Client: The target is a class I cytochrome c from Thiocapsa: MLAETCHGCHGPNGVSMGPAAPTIAGFDRQYLIRVLQEFREDERESTIMGRIMTGYRPAEIRRMASYFAAQTWASADVQLDRVVVEQGRAIHEHACVECHQDGGRHQDRDTPRIAGQWPIYLLFQLESFRDRPTSIRQPSKMREALEALSDDDLGALAQYYASER

The starting minibinder is: SNAMKAALKELEAAVKELEKVAKEHPDDPDLAFKAKMLKKHLKTYKAKKQAIEEGEEGEEAKEKALMADVNQVIMYVKQLIASQ

Backbone model:
């Protein structure tokens, strides 16, 4: 019942039909709690999630996080440009791999899985992190890595991570 | 191709509508930022279409990938507009 409100955007069981809403099935429970609380408290900029999350109490947020963390990840089914994907792989290996390990499959309470996510969602997140760094909490190492990247570099990263399943 | 030309025209119209909506919500800097970035992406897509038309090798695969990107961005923009 509680999770059904999310299915319209995030898909059944948190597996998104894309492109605007991310897949959240299988995300680390503590990561989900933190991000949902940041939306609720207007500490993380959003188009709509901040407004949605004001309607939920902390206990409801914890229940939603537990529900989605227990769901099975499914990667986005998208067509990608293989040349661009390889450009993104090089950037990942040079600048991102220390934290986003295993092609972006690694996750913990501070780091979400990004492998297999919708590429347009990833691109806009990368642009937000780079160009509006105070709008989303991020490690200083991530901010520094992104500051050096061009628009084409961010596009390549998004396609690379989308290609990793 | 005619399908690619139609898709870019549809994206351009959707981005123009989003820019109008963003101006109606001046207290939403995230929406304004997204409208700005989408306008840049439209320009990039037009440039990529032109490069594909001038190239020969890998032309079909590149156009297919570009079409998929453009269609996804159209859906994204329409979802942004609808959420207002």
């Amino acid at each position: 019942m509680l999770a059904e409100t999310c299915h319209g955007c995030h898909g059944p069981n948190g597996v998104s039909m894309g492109p605007a809403a991310p897949t959240i099935a299988g995300f680390d429970r503590q990561y989900l709690i933190r991000v949902l609380q940041e939306f609720r408290e207007d500490e993380r900029e959003s188009t709509i999630m901040g407004r949605i999350m004001t309607g939920y109490r902390p206990a409801e947020i914890r229940r939603m996080a537990s529900y989605f963390a227990a769901q099975t990840w499914a990667s986005a089914d998208v067509q990608l440009d293989r040349v661009v994907v390889e450009q993104g792989r090089a950037i990942h290996e040079h600048a991102c791999v220390e934290c986003h390990q295993d092609g972006g499959r690694h996750q913990d309470r501070d780091t979400p899985r990004i492998a297999g996510q919708w590429p347009i969602y990833l691109l806009f997140q990368l642009e937000s992190f780079r160009d509006r760094p105070t709008s989303i909490r991020q490690p200083s190492k991530m901010r520094e890595a992104l500051e050096a990247l061009s628009d084409d570099d961010l596009g390549a990263l998004a396609q690379y991570y989308a290609s990793e399943r | 191709s005619n399908a690619m030309k139609a898709a870019l025209k549809e994206l351009e119209a959707a981005v123009k509508e989003l820019e109008k909506v963003a101006k109606e919500h001046p207290d939403d800097p995230d929406l304004a930022f997204k409208a700005k970035m989408l306008k840049k992406h439209l320009k990039t897509y037009k440039a990529k279409k032109q490069a594909i038309e001038e190239g020969e090798e890998g032309e079909e695969a590149k156009e297919k990938a570009l079409m998929a990107d453009v269609n996804q961005v159209i859906m994204y923009v329409k979802q942004l507009i609808a959420s207002q």

Consultant: Every structure and binding effect discussed here is a computer prediction, not a measurement.

Client: What happens when the binder takes K62Y and L80Y?

Consultant: That candidate is expected to be a much weaker binder. In the parent, our best design so far, Lys62 only grazes target Asp81, while Leu80 rests on target Thr47. The candidate has no reliable placement on the target, so the tyrosines' contacts are unknown and neither can be singled out. The starting design stays the parent.

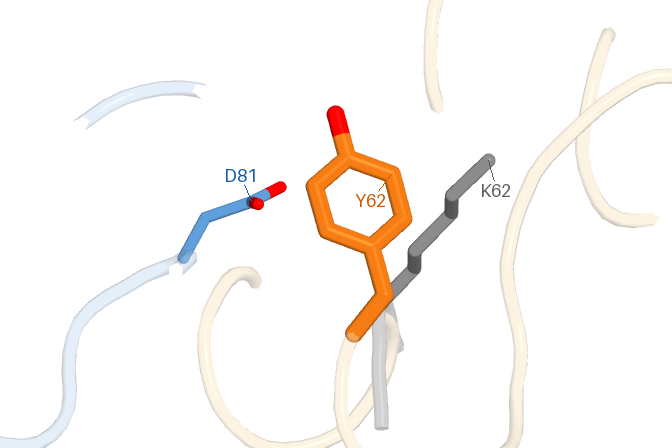
K62Y near target Asp81, overlaid on the parent's pose, with the old side chain gray, the new one orange and the target blue. These views use one predicted model apiece and draw its polar contacts as dashes; some don't hold up in repeat predictions, and the text doesn't count them.

Client: And K62Y paired with F33H?

Consultant: Again, a much weaker binder is expected. Binder Phe33 lies against target Glu127, Ser128, Asp131 and Arg132. Charged side chains have carbon stems that a phenyl ring can cover, and the smaller, more polar histidine may do that less well. But the candidate's position is uncertain, and K62Y appears in both losses, so it could be responsible.

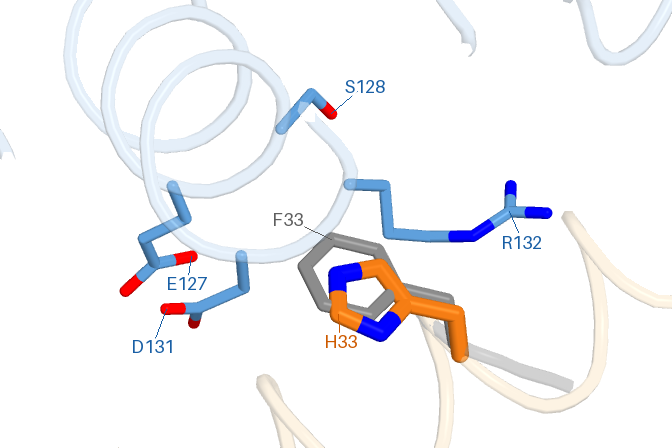
F33H overlaid on the parent's pose, with target Glu127, Ser128, Asp131 and Arg132.

Client: What about K40G with H41L, in the binder's second helix?

Consultant: The prediction is a far weaker binder. In the parent, Lys40 forms a salt bridge with target Asp151, despite sitting near target Arg130. Binder His41 touches target Leu123 and Phe124 and hydrogen-bonds to Glu127. No trustworthy complex emerges, but glycine and leucine cannot supply those polar interactions, and glycine may also loosen the helix.

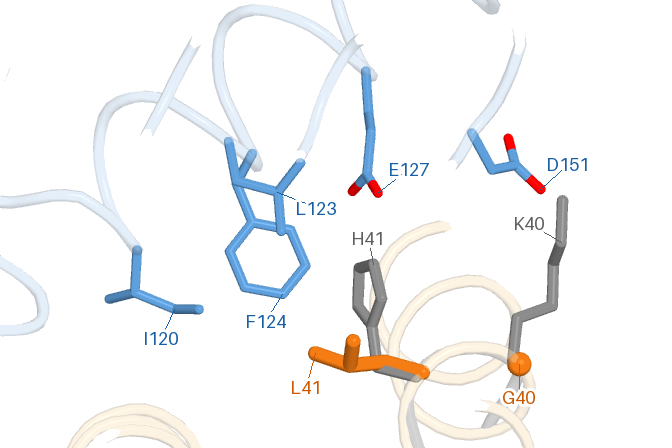
K40G and H41L overlaid on the parent's pose, with target Leu123, Phe124, Glu127 and Asp151.

Client: How do D30Y and Y76F fare?

Consultant: This candidate is expected to bind about as well as the parent, so it is not kept. Binder Asp30 hydrogen-bonds to target Thr47 but sits near the like-charged Glu45. Tyr30 instead lies along target Glu45, Ser46 and Thr47 and hydrogen-bonds to Ser128. Binder Phe76 keeps the tyrosine's contacts with target Ala20 and Phe124 but loses Pro19. The gains and losses may cancel.

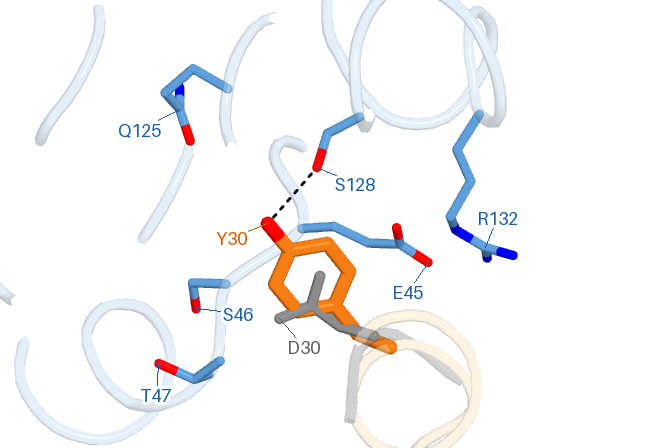
D30Y with target Glu45, Ser46, Thr47 and Ser128.

Client: In the third helix, what do A65L and M75F do?

Consultant: They are expected to make a weaker binder. The parent's Ala65 sits against target Asp81, and its Met75 against target Pro19. A larger hydrophobic group beside an acid may be unwelcome, and a rigid ring may fit less readily than flexible methionine. Both ideas are tentative, since the candidate cannot be placed reliably.

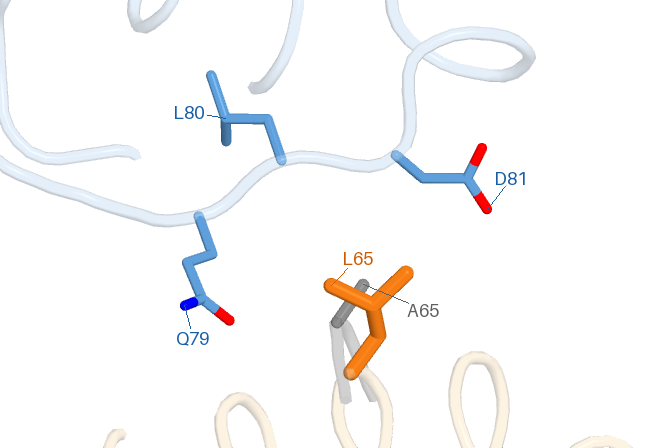
A65L with target Gln79, Leu80 and Asp81.

Client: Suppose the edits are Q72W and M75I.

Consultant: A weaker binder is expected here too. Binder Gln72 lightly brushes target Pro19, Val78, Trp118 and Pro119. Tryptophan needs much more room, while isoleucine shortens and branches the side chain resting on target Pro19. Without a dependable arrangement for this candidate, the contacts cannot say which matters.

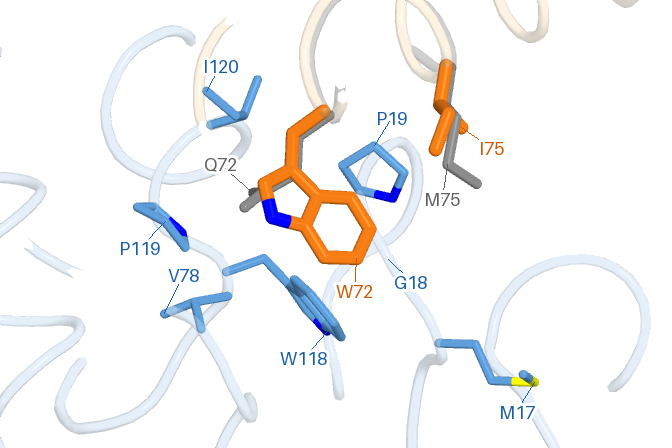
Q72W and M75I with target Pro19, Val78, Trp118 and Pro119.

Client: What about Q72L, together with Y45W?

Consultant: This pair is also predicted to weaken binding. Binder Tyr45 only just reaches target Ile120, so both edits alter residues with little direct contact. The new side chains' positions are uncertain, and the old contacts do not explain the loss. The parent is unchanged.

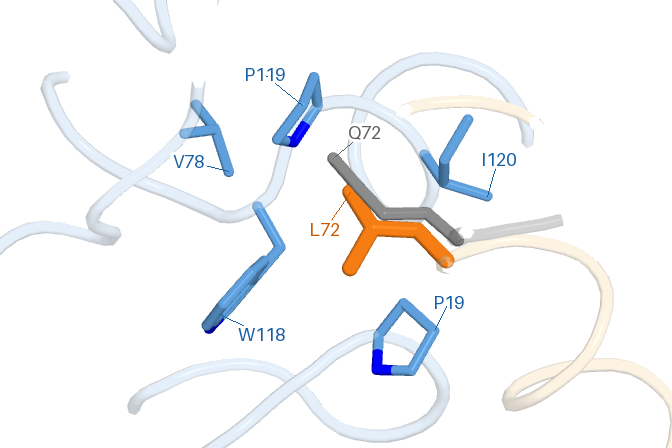
Q72L with target Pro19, Val78, Trp118, Pro119 and Ile120.

Client: How does a candidate with L38Y and Q79K compare?

Consultant: It is expected to be a much weaker binder. Binder Leu38 leans on target Phe124, and binder Gln79 touches target Ala20 and hydrogen-bonds to its backbone. Tyrosine might crowd the phenyl ring, and lysine might be a poor substitute for the neutral amide. No convincing bound structure is available to settle either possibility.

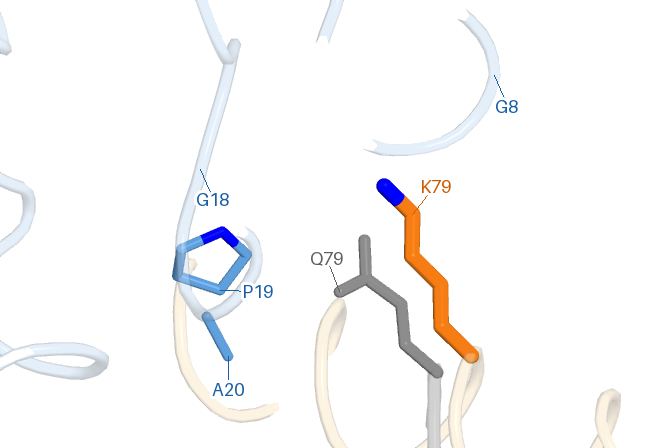
Binder Q79K with target Gly18, Pro19 and Ala20.

Client: What comes of P29W and S83W?

Consultant: A much stronger binder is expected, and it becomes the parent. Binder Ser83 offers just a backbone hydrogen bond to target Arg51. Trp83 keeps that and spreads across target Cys9, Ala20, Ala21, Thr47 and Ile48, a mostly nonpolar patch that plausibly suits a broad ring. Binder Trp29 settles against target Glu45, which proline hardly reaches. Elsewhere, binder Lys34 gains contact with target Phe124, and binder Gln79 hydrogen-bonds to the backbone of target Gly18. The two edits arrive together, so their shares are unknown.

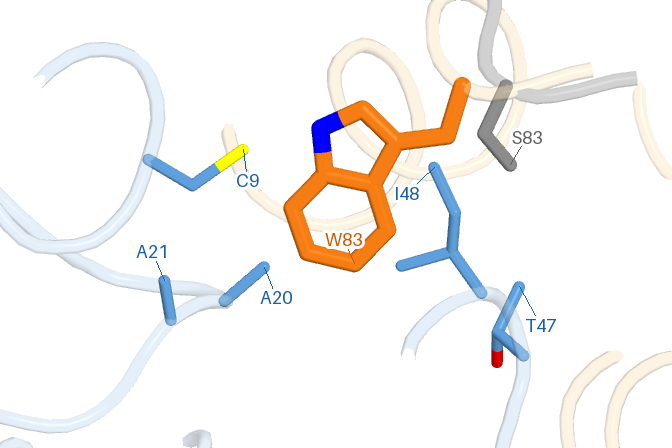
S83W with target Cys9, Ala20, Ala21, Thr47 and Ile48.

Client: On that parent, what does A68L do alone?

Consultant: Predicted binding is essentially unchanged. Binder Ala68 scarcely meets target Gln79, whereas the longer leucine lies against it. That added contact with a polar residue seems to bring little here, and the edit is not carried forward.

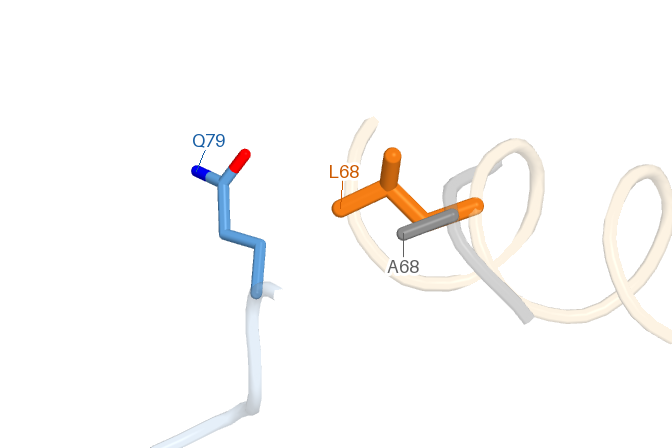
A68L beside target Gln79.

Client: And replacing the tryptophans, with W29Y and W83Q?

Consultant: That is expected to give a weaker binder, so both tryptophans stay. Binder Tyr29 only skims target Glu45 and Arg132. Binder Gln83 retains target Ile48 but loses the rest of the patch, along with the backbone hydrogen bond to Arg51. A narrow polar side chain probably covers this surface poorly, although the edit at 29 may contribute.

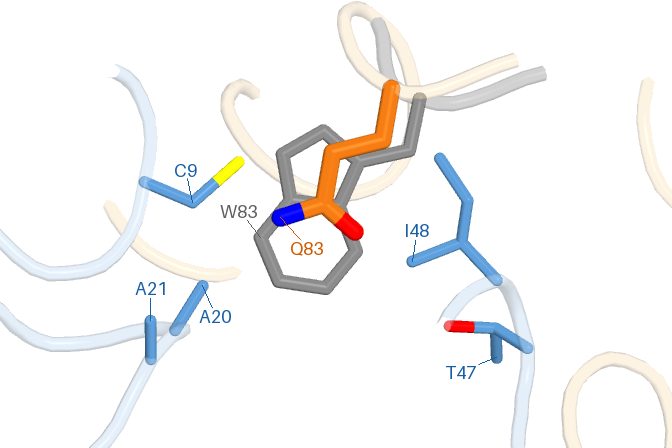
W83Q with target Cys9, Ala20, Ala21, Thr47 and Ile48.

Client: What if W29K is the only edit?

Consultant: Then the candidate is expected to be a stronger binder, and it is the new parent. Lys29 gives up the tryptophan's packing on target Glu45 and has only glancing contact with Glu45 and Arg132, so packing does not explain the gain. Its positive charge may help where target Glu45 and binder Asp30 lie close together. A large ring at 29 appears unnecessary.

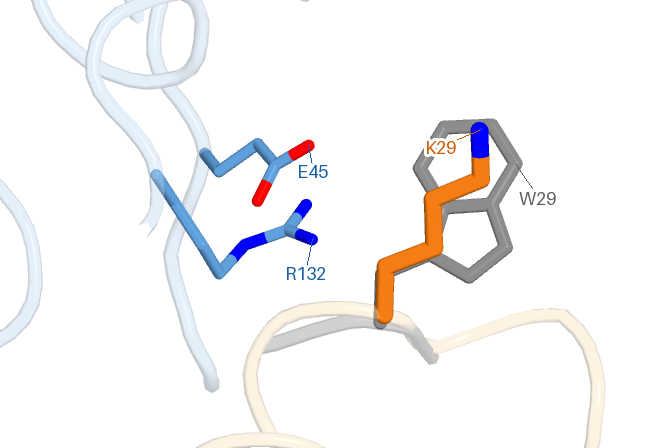
W29K with target Glu45 and Arg132.

Client: How about L38A combined with A68L?

Consultant: Together they are expected to yield a stronger binder, and both are carried forward. Ala38 largely withdraws from target Phe124, while Leu68 contacts target Gln79, as alanine already does in this parent. Contacts also shift around target Thr47: binder Asp30 and Leu31 now press against it, Asp30 and Lys34 lose hydrogen bonds to it, and Trp83 no longer packs there. The smaller residue at 38 may let the helix settle differently. A68L alone makes little difference on an earlier parent, but L38A is never seen alone, so the credit stays with the pair.

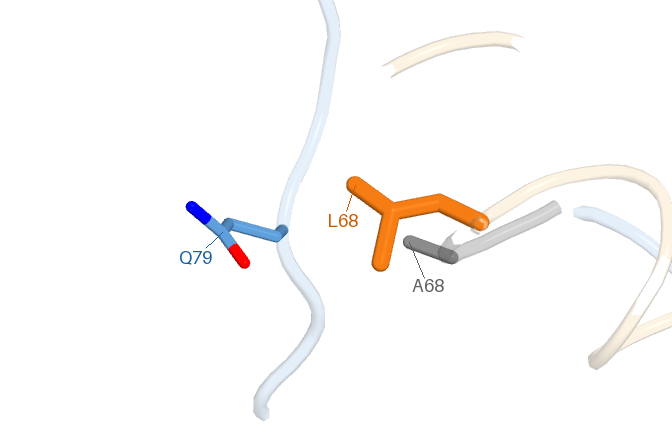
A68L with target Gln79.

Client: What is the outlook for M37K and W83V?

Consultant: The expectation is a weaker binder, so the parent stands. Lys37 keeps methionine's contacts with target Phe124 and Glu127 and adds a salt bridge to Asp131, but it also approaches the positive Arg130. Binder Val83 reaches only target Ile48, giving up Cys9, Ala20 and Ala21. Valine is hydrophobic but probably too short to span the patch, though the lysine's net effect is unknown.

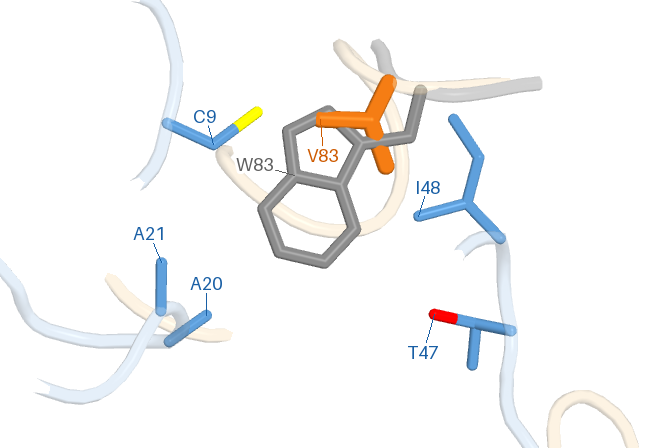
W83V with target Cys9, Ala20, Ala21 and Ile48.

Client: And L31K with K34Q?

Consultant: This one is expected to be a far weaker binder. The parent's Leu31 touches target Thr47, whereas Lys31 puts a positive charge near target Arg51, and the salt bridge from binder Asp28 to that arginine disappears. Binder Gln34 keeps target Thr47 but loses Phe124. Binder Asp30 shifts its bonds and gains a salt bridge with target Arg132, apparently without making up the difference. Repulsion and lost packing are both plausible causes.

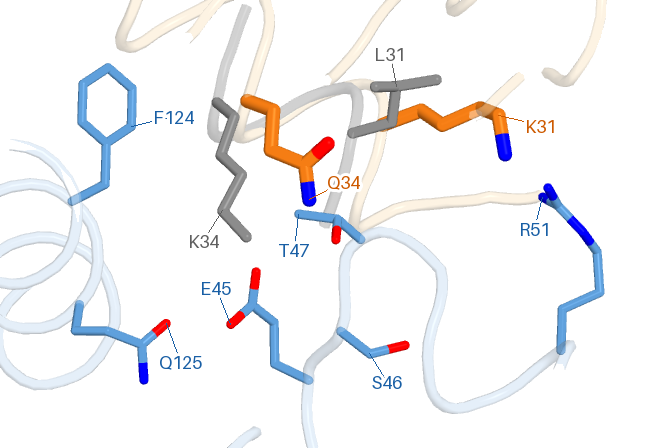
L31K and K34Q with target Thr47, Arg51 and Phe124.

Client: Where do D30T and W83F leave the design?

Consultant: They leave it a weaker binder by prediction, and neither is kept. Binder Thr30 replaces the like-charge pairing with target Glu45 with a hydrogen bond, but loses the bond to the backbone of target Thr47. Binder Phe83 holds on to target Cys9, Ala20 and Ile48 but misses Ala21. The smaller ring may cover the patch less fully, although either edit could account for the decline.

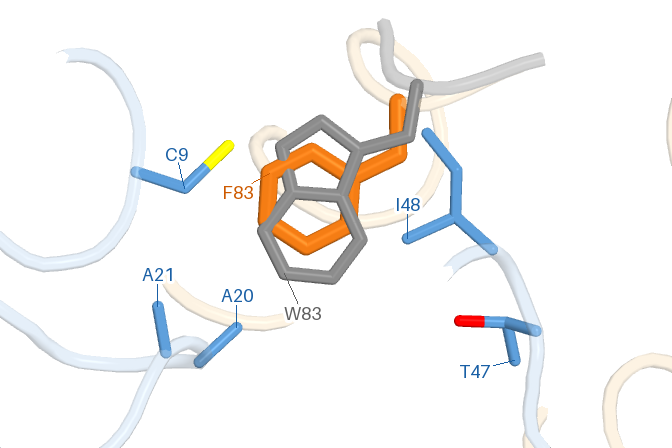
W83F with target Cys9, Ala20, Ala21 and Ile48.

Client: What does M37Q do by itself?

Consultant: It is expected to be an equally good binder, or nearly so, and methionine stays. Gln37 preserves the contacts with target Phe124 and Glu127 and adds a hydrogen bond to Glu127. That bond may only repay the cost of taking a polar amide out of water.

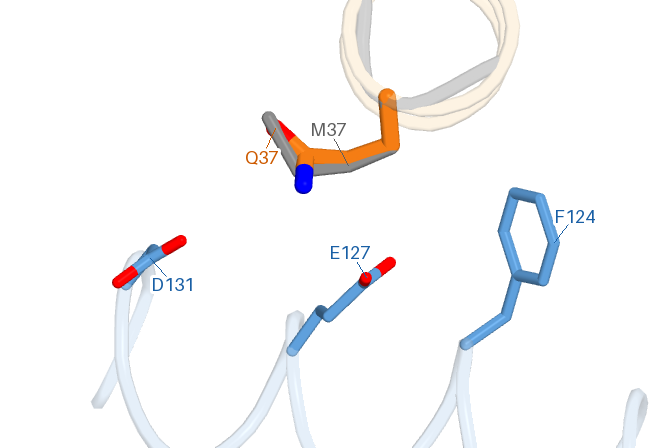
M37Q with target Phe124, Glu127 and Asp131.

Client: Which design comes out best overall?

Consultant: It is the one carrying P29K, L38A, A68L and S83W relative to the start. It is expected to be a much stronger binder than the starting design, and its interface is predicted with confidence. Its sequence is: SNAMKAALKELEAAVKELEKVAKEHPDDKDLAFKAKMAKKHLKTYKAKKQAIEEGEEGEEAKEKALMLDVNQVIMYVKQLIAWQ

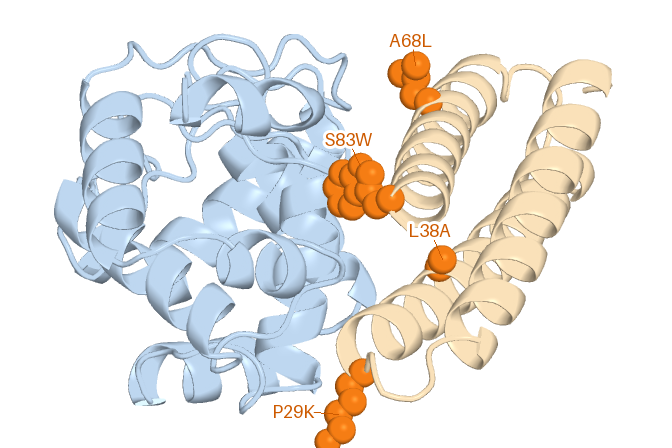
The whole final complex, with the target pale blue, the binder pale orange and the side chains that differ from the start as orange spheres.

Client: So what does this target want from a binder?

Consultant: The predictions favor a broad aromatic side chain at binder position 83, covering target Cys9, Ala20, Ala21 and Ile48. Candidates with glutamine, valine or phenylalanine there all trail their tryptophan parents, though each carries a second edit. On the same helix, the favored design keeps Met75 and Tyr76 against target Pro19, Gln72 against target Ile120, Leu80 against target Thr47, and the amide of Gln79 bonded to the target backbone at Gly18 and Ala20.

On the second helix, they favor keeping the ring of Phe33 on the target surface from Glu127 to Arg132, and Lys34, Met37 and His41 around target Phe124. Binder His41 also bonds to target Glu127, and binder Lys40 pairs with target Asp151. Position 37 tolerates glutamine, lysine is preferred to tryptophan at 29, and a small Ala38 does well alongside Leu68.

The predictions suggest avoiding a positive charge at binder position 31, near target Arg51 and its salt bridge with binder Asp28. They also disfavor the paired edits that add bulk at 38, 62, 65 or 72, or strip the polar groups from 40 and 41. An extra contact or hydrogen bond alone does not ensure stronger predicted binding.